Scientist: The target is a DUF4258 domain-containing protein: MIYFQVKTPLGFFVSTTRAYWNRIITLKHPSMRGSEDNVQKTLSYPDEIRRSRQDKNVLLFYKRYGSIFICVVIRWHNNRGFIITTYKTTKIKEGESIWQK

The starting nanobody, numbered sequentially along its chain, is: QVQLVESGGGLVQAGGSLRLSCAASESLSKMLVYGWFRQAPGPEREFVATINLVFDETYYRNSVKGRFTISRDNAKNTVYLQMNNMKPEDTAVYYCAATRGFTIDKAEEFAYWGQGTQVTVSS

Folding the sequences together gives this model.
């Protein structure tokens, strides 16, 4: 069951389920609790998209919010994306840039 | 802005082969997806093949799977369509297309187009 779905500037949709979003905010990155709107904006209007060098079919969406970035990590399959994780970071560390605003 | 120029079209007998080339005016990495479409008499350009350069994934129209192969040569800024075991129904003008988005088979999602090359398959 889809919790939210967002069209990215690359033209495909990214989604998550309520169960999986709850797993992210309870087990992986509690600081993202309540950040659904910012996650959706990061997917719709990123500053940069990178392809992961380490993980097959993974893209990283970055958007700046003041002194930090929000990163949304998605797995791409059959022209659709699914959120793997999301977090706040001060550094863009991984991947090869494939798209810039 | 990228310019795309197709070459390699012509007349071939059924069962024969042709290789189309699409020369890009800039590095292939300026785009994320390249593709081949074709137009026979009719209202719309028909999807033939696409390649996603980010993940090196290829997609084909069902009627050409196993006969056609899309590929690229980054050093030559060129995308190819190898067409084997050609049939009269493959007769069309073939167009190269490119875009900065992810798409599989939708012509309206491609931003840049070549002028086309005629391919004719005779009995």
């Amino acid at each position: 069951m889809i919790y939210f779905q967002v069209k990215t500037p690359l033209g495909f949709f990214v989604s998550t389920t309520r169960a999986y979003w709850n797993r992210i905010i309870t087990l992986k990155h509690p600081s993202m609790r309540g950040s659904e709107d910012n996650v959706q904006k990061t997917l719709s209007y990123p500053d940069e998209i990178r392809r992961s060098r380490q993980d097959k079919n993974v893209l990283l969406f970055y958007k700046r919010y003041g002194s930090i970035f929000i990163c949304v990590v998605i797995r791409w399959h059959n022209n659709r994306g699914f959120i793997i994780t999301t977090y706040k970071t001060t550094k863009i560390k991984e991947g090869e840039s494939i798209w810039q605003k | 802005q990228v310019q795309l120029v197709e070459s390699g079209g012509g007349l071939v007998q059924a069962g024969g082969s042709l290789r189309l080339s699409c020369a890009a005016s800039e590095s292939l990495s300026k785009m994320l997806v390249y593709g081949w479409f074709r137009q026979a008499p009719g209202p719309e350009r028909e999807f033939v093949a696409t390649i996603n350069l980010v993940f090196d994934e290829t997609y084909y129209r069902n009627s050409v799977k196993g006969r056609f192969t899309i590929s690229r040569d980054n050093a030559k800024n060129t995308v190819y369509l190898q067409m084997n075991n050609m049939k009269p129904e493959d007769t069309a003008v073939y167009y190269c297309a490119a875009t900065r988005g992810f798409t599989i088979d939708k012509a309206e999602e491609f931003a840049y187009w070549g002028q086309g090359t005629q391919v004719t398959v005779s009995s």

Colleague: The structures are computed, and every statement about binding is a prediction from a modeled interface, not a measurement.

Scientist: Take Leu32Phe/Asn52Pro. In the binder's CDR1, Leu32 grazes target Leu10 and Ile98, while Asn52 in CDR2 brushes target Trp76. What happens?

Colleague: The pair is predicted to impair binding greatly, leaving no reliable pose. Proline restricts the backbone and might distort CDR2, but either replacement could be responsible.

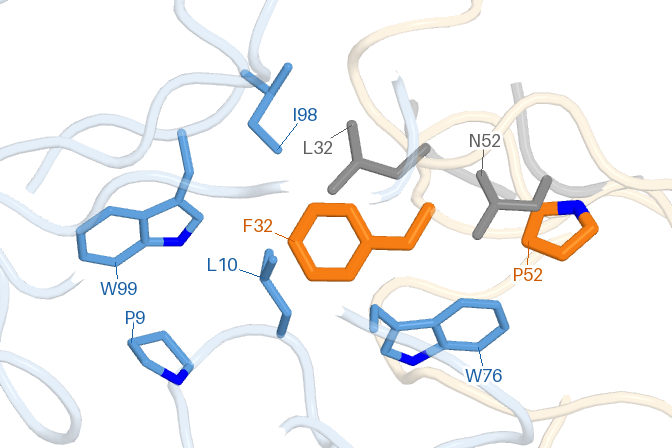
Leu32Phe/Asn52Pro near target Leu10, Trp76 and Ile98, with old side chains gray, new ones orange and target residues blue. Dashes in these pictures mark polar contacts in a single prediction; a bond that most other predictions lack is treated as absent in the text.

Scientist: What about Leu32Val/Gly101Ala/Phe102Ala? In CDR3, Gly101 skims target Leu10. Phe102 shares a backbone hydrogen bond with Leu10 and nestles among target Leu10, Phe12, Leu59 and Trp76.

Colleague: This is also predicted to impair binding severely, and the binder's placement becomes uncertain. Alanine at 102 may leave that hydrophobic patch unfilled, though the other replacements could contribute.

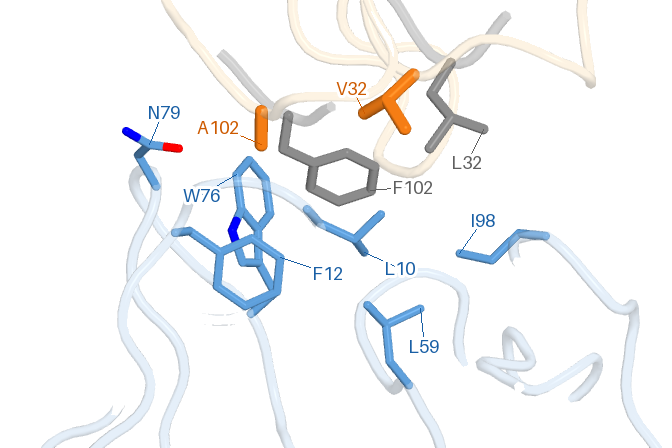
Phe102Ala and Leu32Val with target Leu10, Phe12, Leu59 and Trp76.

Scientist: And Phe102Met alone, at that same patch?

Colleague: It is predicted to improve binding and becomes the baseline. Methionine keeps the backbone hydrogen bond and the contacts with target Leu10, Phe12 and Trp76, but loses Leu59. A flexible hydrophobic chain may fit more comfortably than a rigid ring.

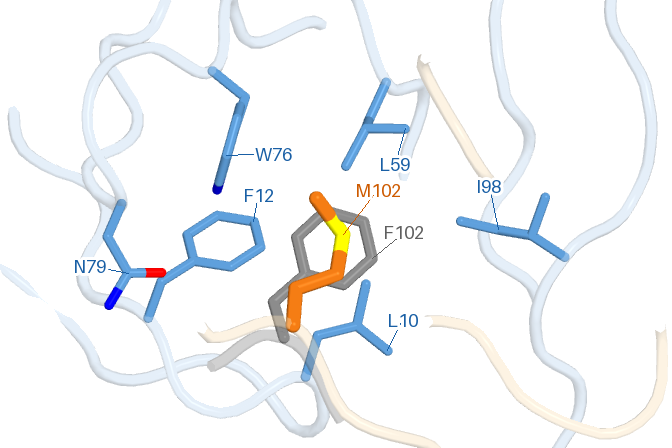
Phe102Met among target Leu10, Phe12, Leu59 and Trp76.

Scientist: How does Leu32Phe/Met102Arg fare? Leu32 now rests against target Ile98, and Met102 occupies the hydrophobic patch.

Colleague: It is predicted to impair binding heavily, with no dependable pose. Burying arginine's charge among nonpolar side chains would be costly, although Phe32 may share the blame.

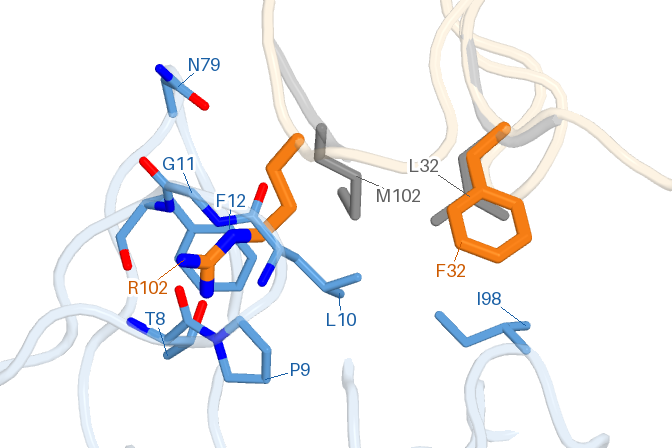
Met102Arg/Leu32Phe laid onto the baseline's pose, near target Leu10, Phe12 and Ile98.

Scientist: Consider Arg100Tyr/Thr103Lys in CDR3. Arg100 has only a glancing contact with target Leu10, as does Thr103 with target Asn79.

Colleague: Together they are predicted to impair binding sharply, and no convincing complex forms. The positive charge moves along the loop, but such light contacts don't explain the loss.

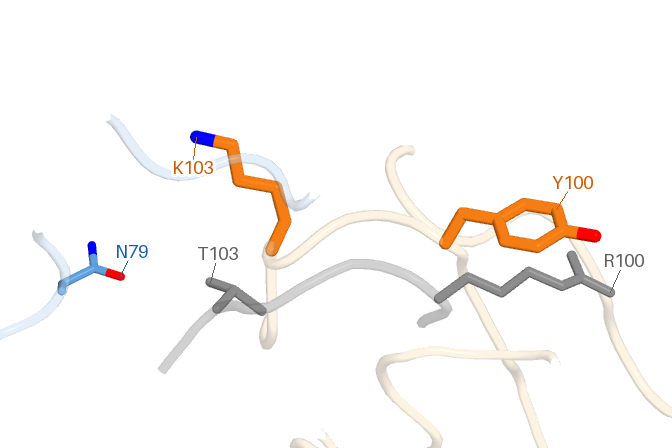
Arg100Tyr/Thr103Lys with target Asn79.

Scientist: What does Leu32Phe do by itself, replacing the leucine against target Ile98?

Colleague: Even alone, it is predicted to impair binding greatly, and the pose is unresolved. The contacts don't show why. It could account for both earlier candidates containing it, so they say little about Pro52 or Arg102.

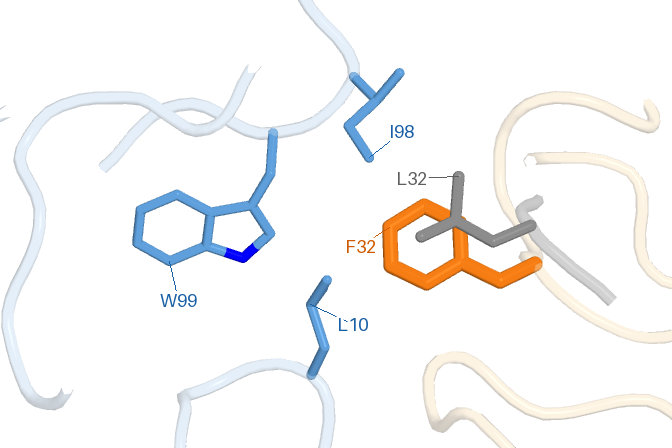
Leu32Phe beside target Leu10, Ile98 and Trp99.

Scientist: Then there's Met102Phe/Glu109Asp. Met102 meets target Leu10, Phe12 and Trp76, while Glu109 in CDR3 makes no lasting target contact.

Colleague: This candidate is predicted to impair binding. Phenylalanine keeps the backbone hydrogen bond and regains target Leu59, while Asp109 stays out of contact. That agrees with the earlier preference for methionine, though Asp109 isn't tested separately. Touching more residues need not mean fitting better.

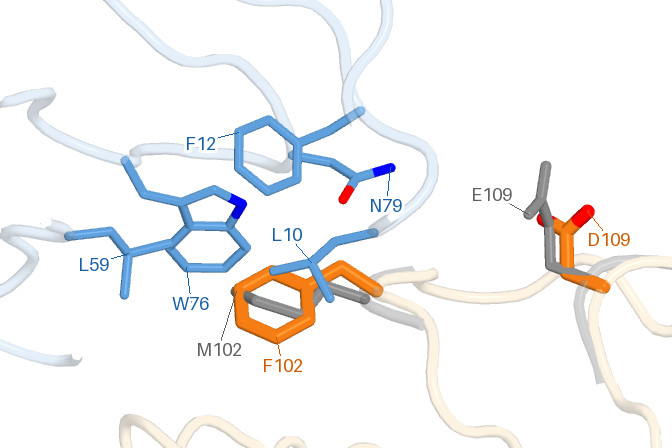
Met102Phe/Glu109Asp with target Leu10, Phe12, Leu59 and Trp76.

Scientist: What about Arg100Leu, where the arginine only skims target Leu10?

Colleague: That single replacement is predicted to impair binding severely, leaving no trustworthy pose. With tyrosine also faring badly here, arginine may support the shape of CDR3 or supply a useful charge. Its direct contact explains little.

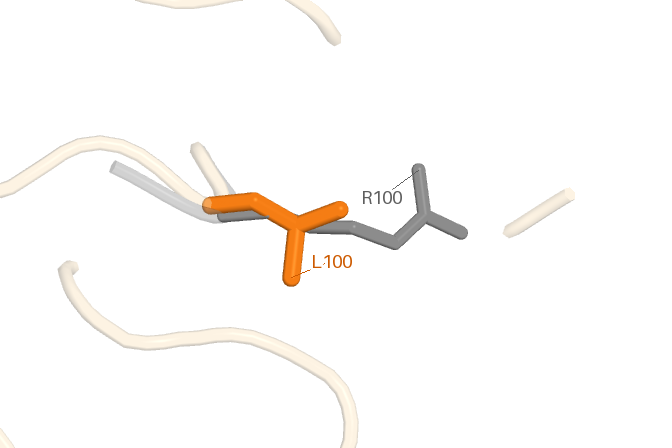
Arg100Leu laid onto the baseline's pose, with no target residue near enough to draw.

Scientist: Take Phe55Asp/Tyr59Asp/Thr103Arg. In CDR2, Phe55 lies against target Arg51, Asn57, Leu59 and Trp76. The binder's Tyr59 brushes target Trp76, and its Thr103 brushes target Asn79.

Colleague: The combination is predicted to impair binding greatly, and docking becomes unreliable. Trading two rings for small charged groups probably removes nonpolar cover from Trp76, though no replacement is isolated.

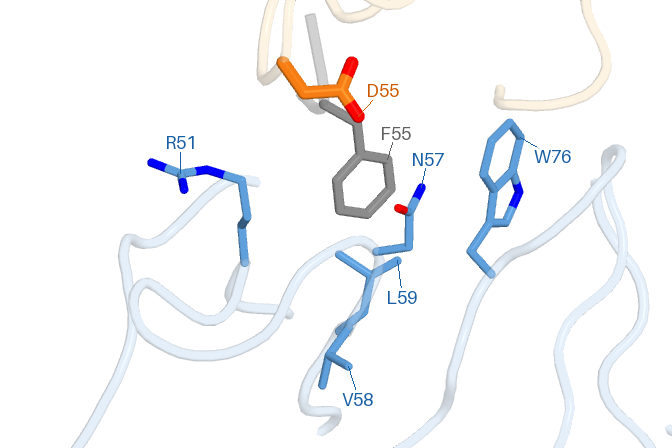
Phe55Asp laid onto the baseline's pose, among target Arg51, Asn57, Leu59 and Trp76.

Scientist: And Asn52Asp/Tyr59Asn? Both original binder residues touch target Trp76 lightly.

Colleague: They are predicted to impair binding heavily, again without a settled pose. Adding a charge and removing a ring may both be unwelcome beside tryptophan's largely nonpolar surface.

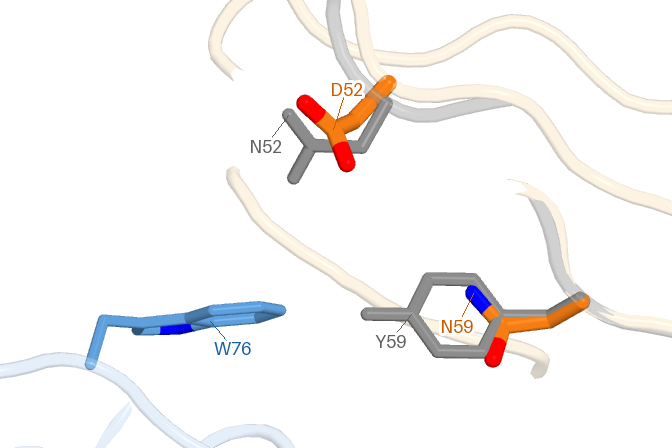
Tyr59Asn/Asn52Asp laid onto the baseline's pose, beside target Trp76.

Scientist: How about Asn52Ser/Val54Phe? Asn52 grazes target Trp76. Val54, also in CDR2, sits against target Arg51 and Ile98, and its backbone hydrogen-bonds to Arg51.

Colleague: This pair is predicted to impair binding sharply, with no credible placement. A bulky ring might crowd the valine's site and disturb that bond, but serine could matter too.

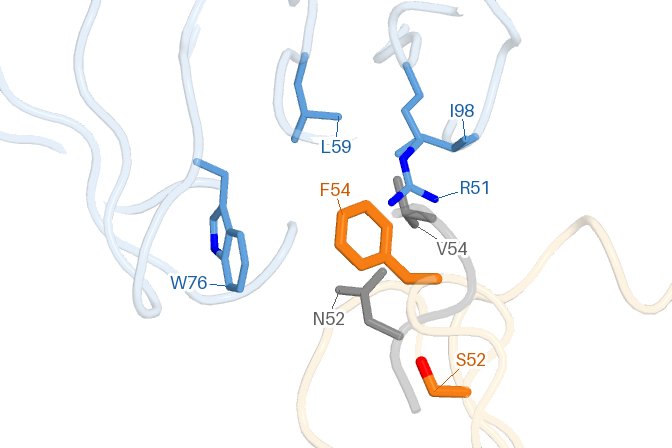
Val54Phe/Asn52Ser near target Arg51, Trp76 and Ile98.

Scientist: Suppose that light contact with target Trp76 changes through Asn52Ile alone.

Colleague: It is predicted to impair binding, though less drastically. Isoleucine presses against Trp76, and the binder's Ile104 gains contact there too, so the contacts don't explain the decline. Asparagine's amide may help shape CDR2.

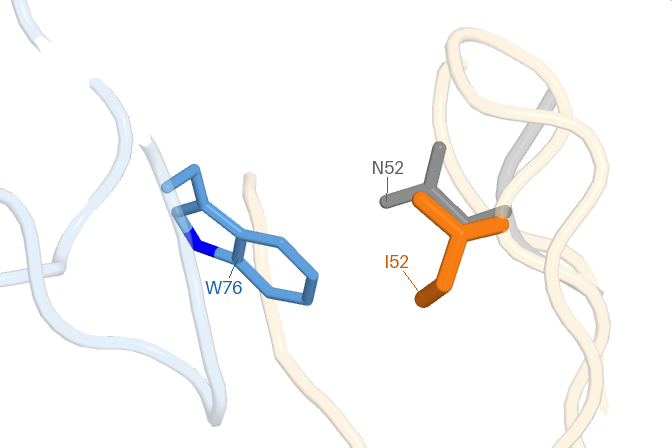
Asn52Ile beside target Trp76.

Scientist: What of Leu32Gly/Phe55Tyr? Leu32 leans on target Ile98, and Phe55 on target Arg51, Asn57, Leu59 and Trp76.

Colleague: These are predicted to impair binding severely, and the pose is uncertain. Glycine removes the side chain that meets Ile98, while tyrosine adds a hydroxyl to a possibly snug site. Either could be the cause.

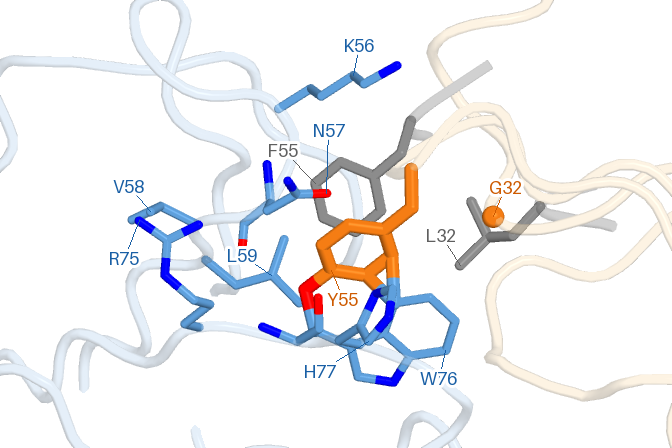
Phe55Tyr/Leu32Gly with target Asn57, Val58, Leu59 and Trp76.

Scientist: Consider Phe55Ser/Met102Leu/Thr103Val. Phe55 and Met102 both reach target Trp76 and its hydrophobic neighbors, while Thr103 skims target Asn79.

Colleague: The set is predicted to impair binding greatly, with no clear docking position. Losing the ring at 55 is a plausible cause, so Leu102 and Val103 can't be judged individually.

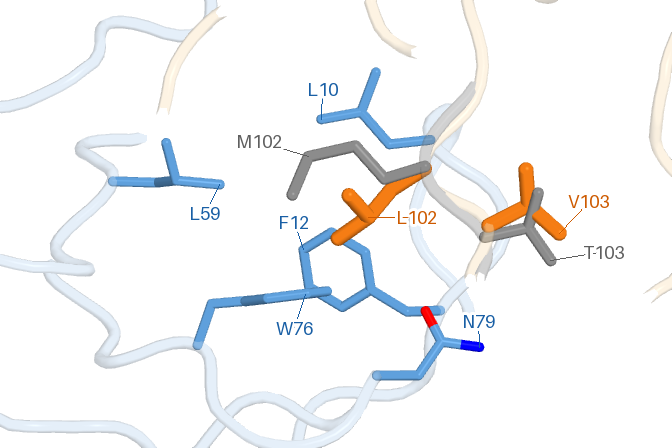
Met102Leu and Thr103Val laid onto the baseline's pose, near target Leu10, Phe12, Trp76 and Asn79.

Scientist: And Glu57Arg/Gly101Thr/Thr103Ile? The binder's Glu57, in CDR2, hydrogen-bonds to target Asn57. Gly101 just grazes target Leu10, and Thr103 target Asn79.

Colleague: The three are predicted to improve binding, and all carry into the new baseline. Arg57 keeps the hydrogen bond. Thr101 fits against target Leu10 and Gly11, and Ile103 against Gly11, Phe12 and Asn79. Elsewhere, the binder's Asn52 and Tyr59 close onto target Trp76 and Met102 reaches target Leu59, although Ile104 loses its packing against Asn79. Fuller coverage around target Leu10 to Phe12 probably helps, but the credit is shared.

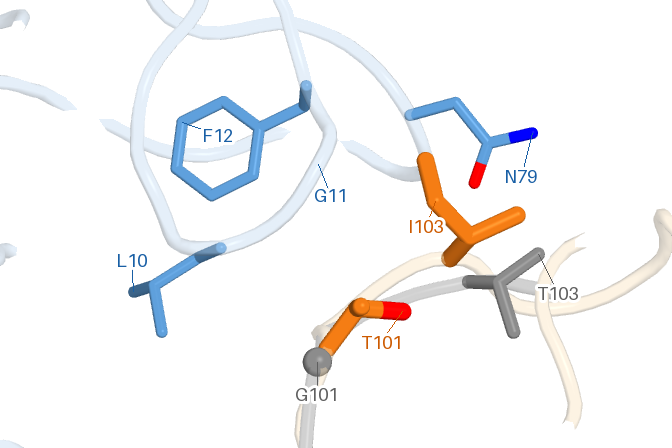
Thr103Ile and Gly101Thr against target Leu10, Gly11, Phe12 and Asn79.

Scientist: What about Leu32Tyr/Val33Thr in CDR1? In this baseline, Leu32 only brushes target Leu10 and Ile98, and Val33 has no persistent target contact.

Colleague: This candidate is predicted to improve binding and takes over as the baseline. Tyr32 settles against both residues and hydrogen-bonds to Ile98's backbone. Thr33 stays out of contact, while the binder's Arg57 gains packing against target Trp76. The hydroxyl may explain why tyrosine fares better than phenylalanine, but Thr33 and the changed baseline could also matter.

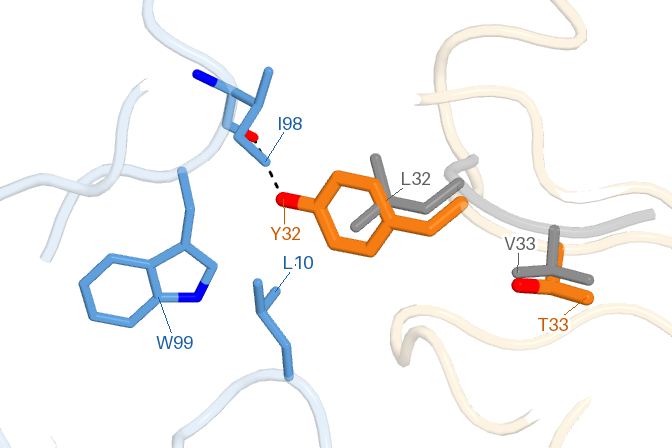
Leu32Tyr/Val33Thr near target Leu10, Ile98 and Trp99.

Scientist: How does Phe55Leu/Met102Phe/Ile103Thr compare? Phe55 now touches target Arg51, Asn57, Val58, Leu59 and Trp76. Met102 meets target Leu10, Phe12, Leu59 and Trp76, and Ile103 covers target Gly11, Phe12 and Asn79.

Colleague: It is predicted to impair binding greatly. Phe102 preserves methionine's contacts, but Leu55 retains only Trp76, and Thr103 merely grazes Asn79. The binder's Asn52 and Arg57 lose their packing against Trp76, and Ile104 loses a backbone hydrogen bond to Asn79. Smaller side chains at 55 and 103 probably loosen both loops' hold.

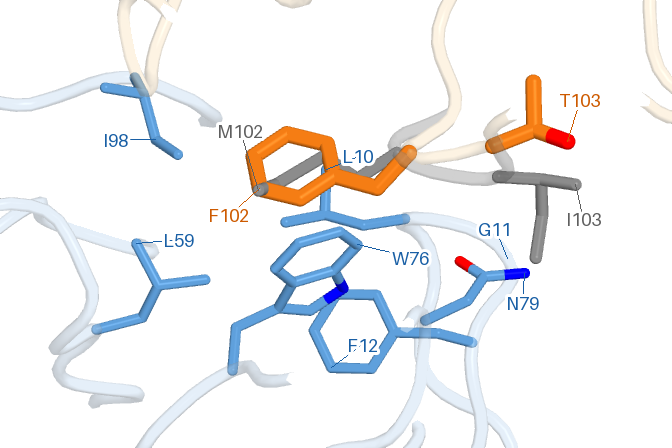
Met102Phe and Ile103Thr with target Leu10, Gly11, Phe12, Trp76 and Asn79.

Scientist: Which design is best overall?

Colleague: The one carrying Leu32Tyr/Val33Thr/Glu57Arg/Gly101Thr/Phe102Met/Thr103Ile. It is predicted to improve binding greatly over the start, and its modeled interface is confident.

Its sequence is: QVQLVESGGGLVQAGGSLRLSCAASESLSKMYTYGWFRQAPGPEREFVATINLVFDRTYYRNSVKGRFTISRDNAKNTVYLQMNNMKPEDTAVYYCAATRTMIIDKAEEFAYWGQGTQVTVSS

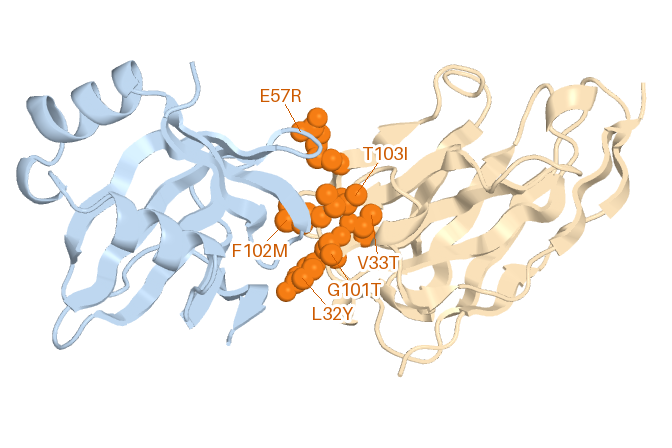
The final complex, with the target pale blue, the binder pale orange and side chains that differ from the start as orange spheres.

Scientist: So what does this target want from a binder?

Colleague: The predictions favor close, mostly hydrophobic coverage of target Leu10, Phe12, Leu59 and Trp76, held in place by hydrogen bonds. In CDR3, that means flexible methionine at 102, with its backbone bonded to Leu10, flanked by compact Thr101 and hydrophobic Ile103. The binder's Ile104 meets target Trp76 and Asn78, and both its backbone and Asp105 hydrogen-bond to target Asn79.

In CDR2, they favor phenylalanine at 55 and small, hydrophobic Val54, whose backbone bonds to target Arg51. The binder's Asn52, Arg57 and Tyr59 gather around Trp76, with Arg57 also bonding to target Asn57. In CDR1, Tyr32 offers both a ring and a hydrogen bond to target Ile98.

The clearest things to avoid are phenylalanine at 32, isoleucine at 52 and leucine at 100, each predicted to impair binding alone. Replacing Phe55, enlarging Val54, putting alanine at 102 or adding acidic groups beside target Trp76 also looks unfavorable, though only in combinations. Even lightly contacting residues such as the binder's Arg100 can be worth keeping.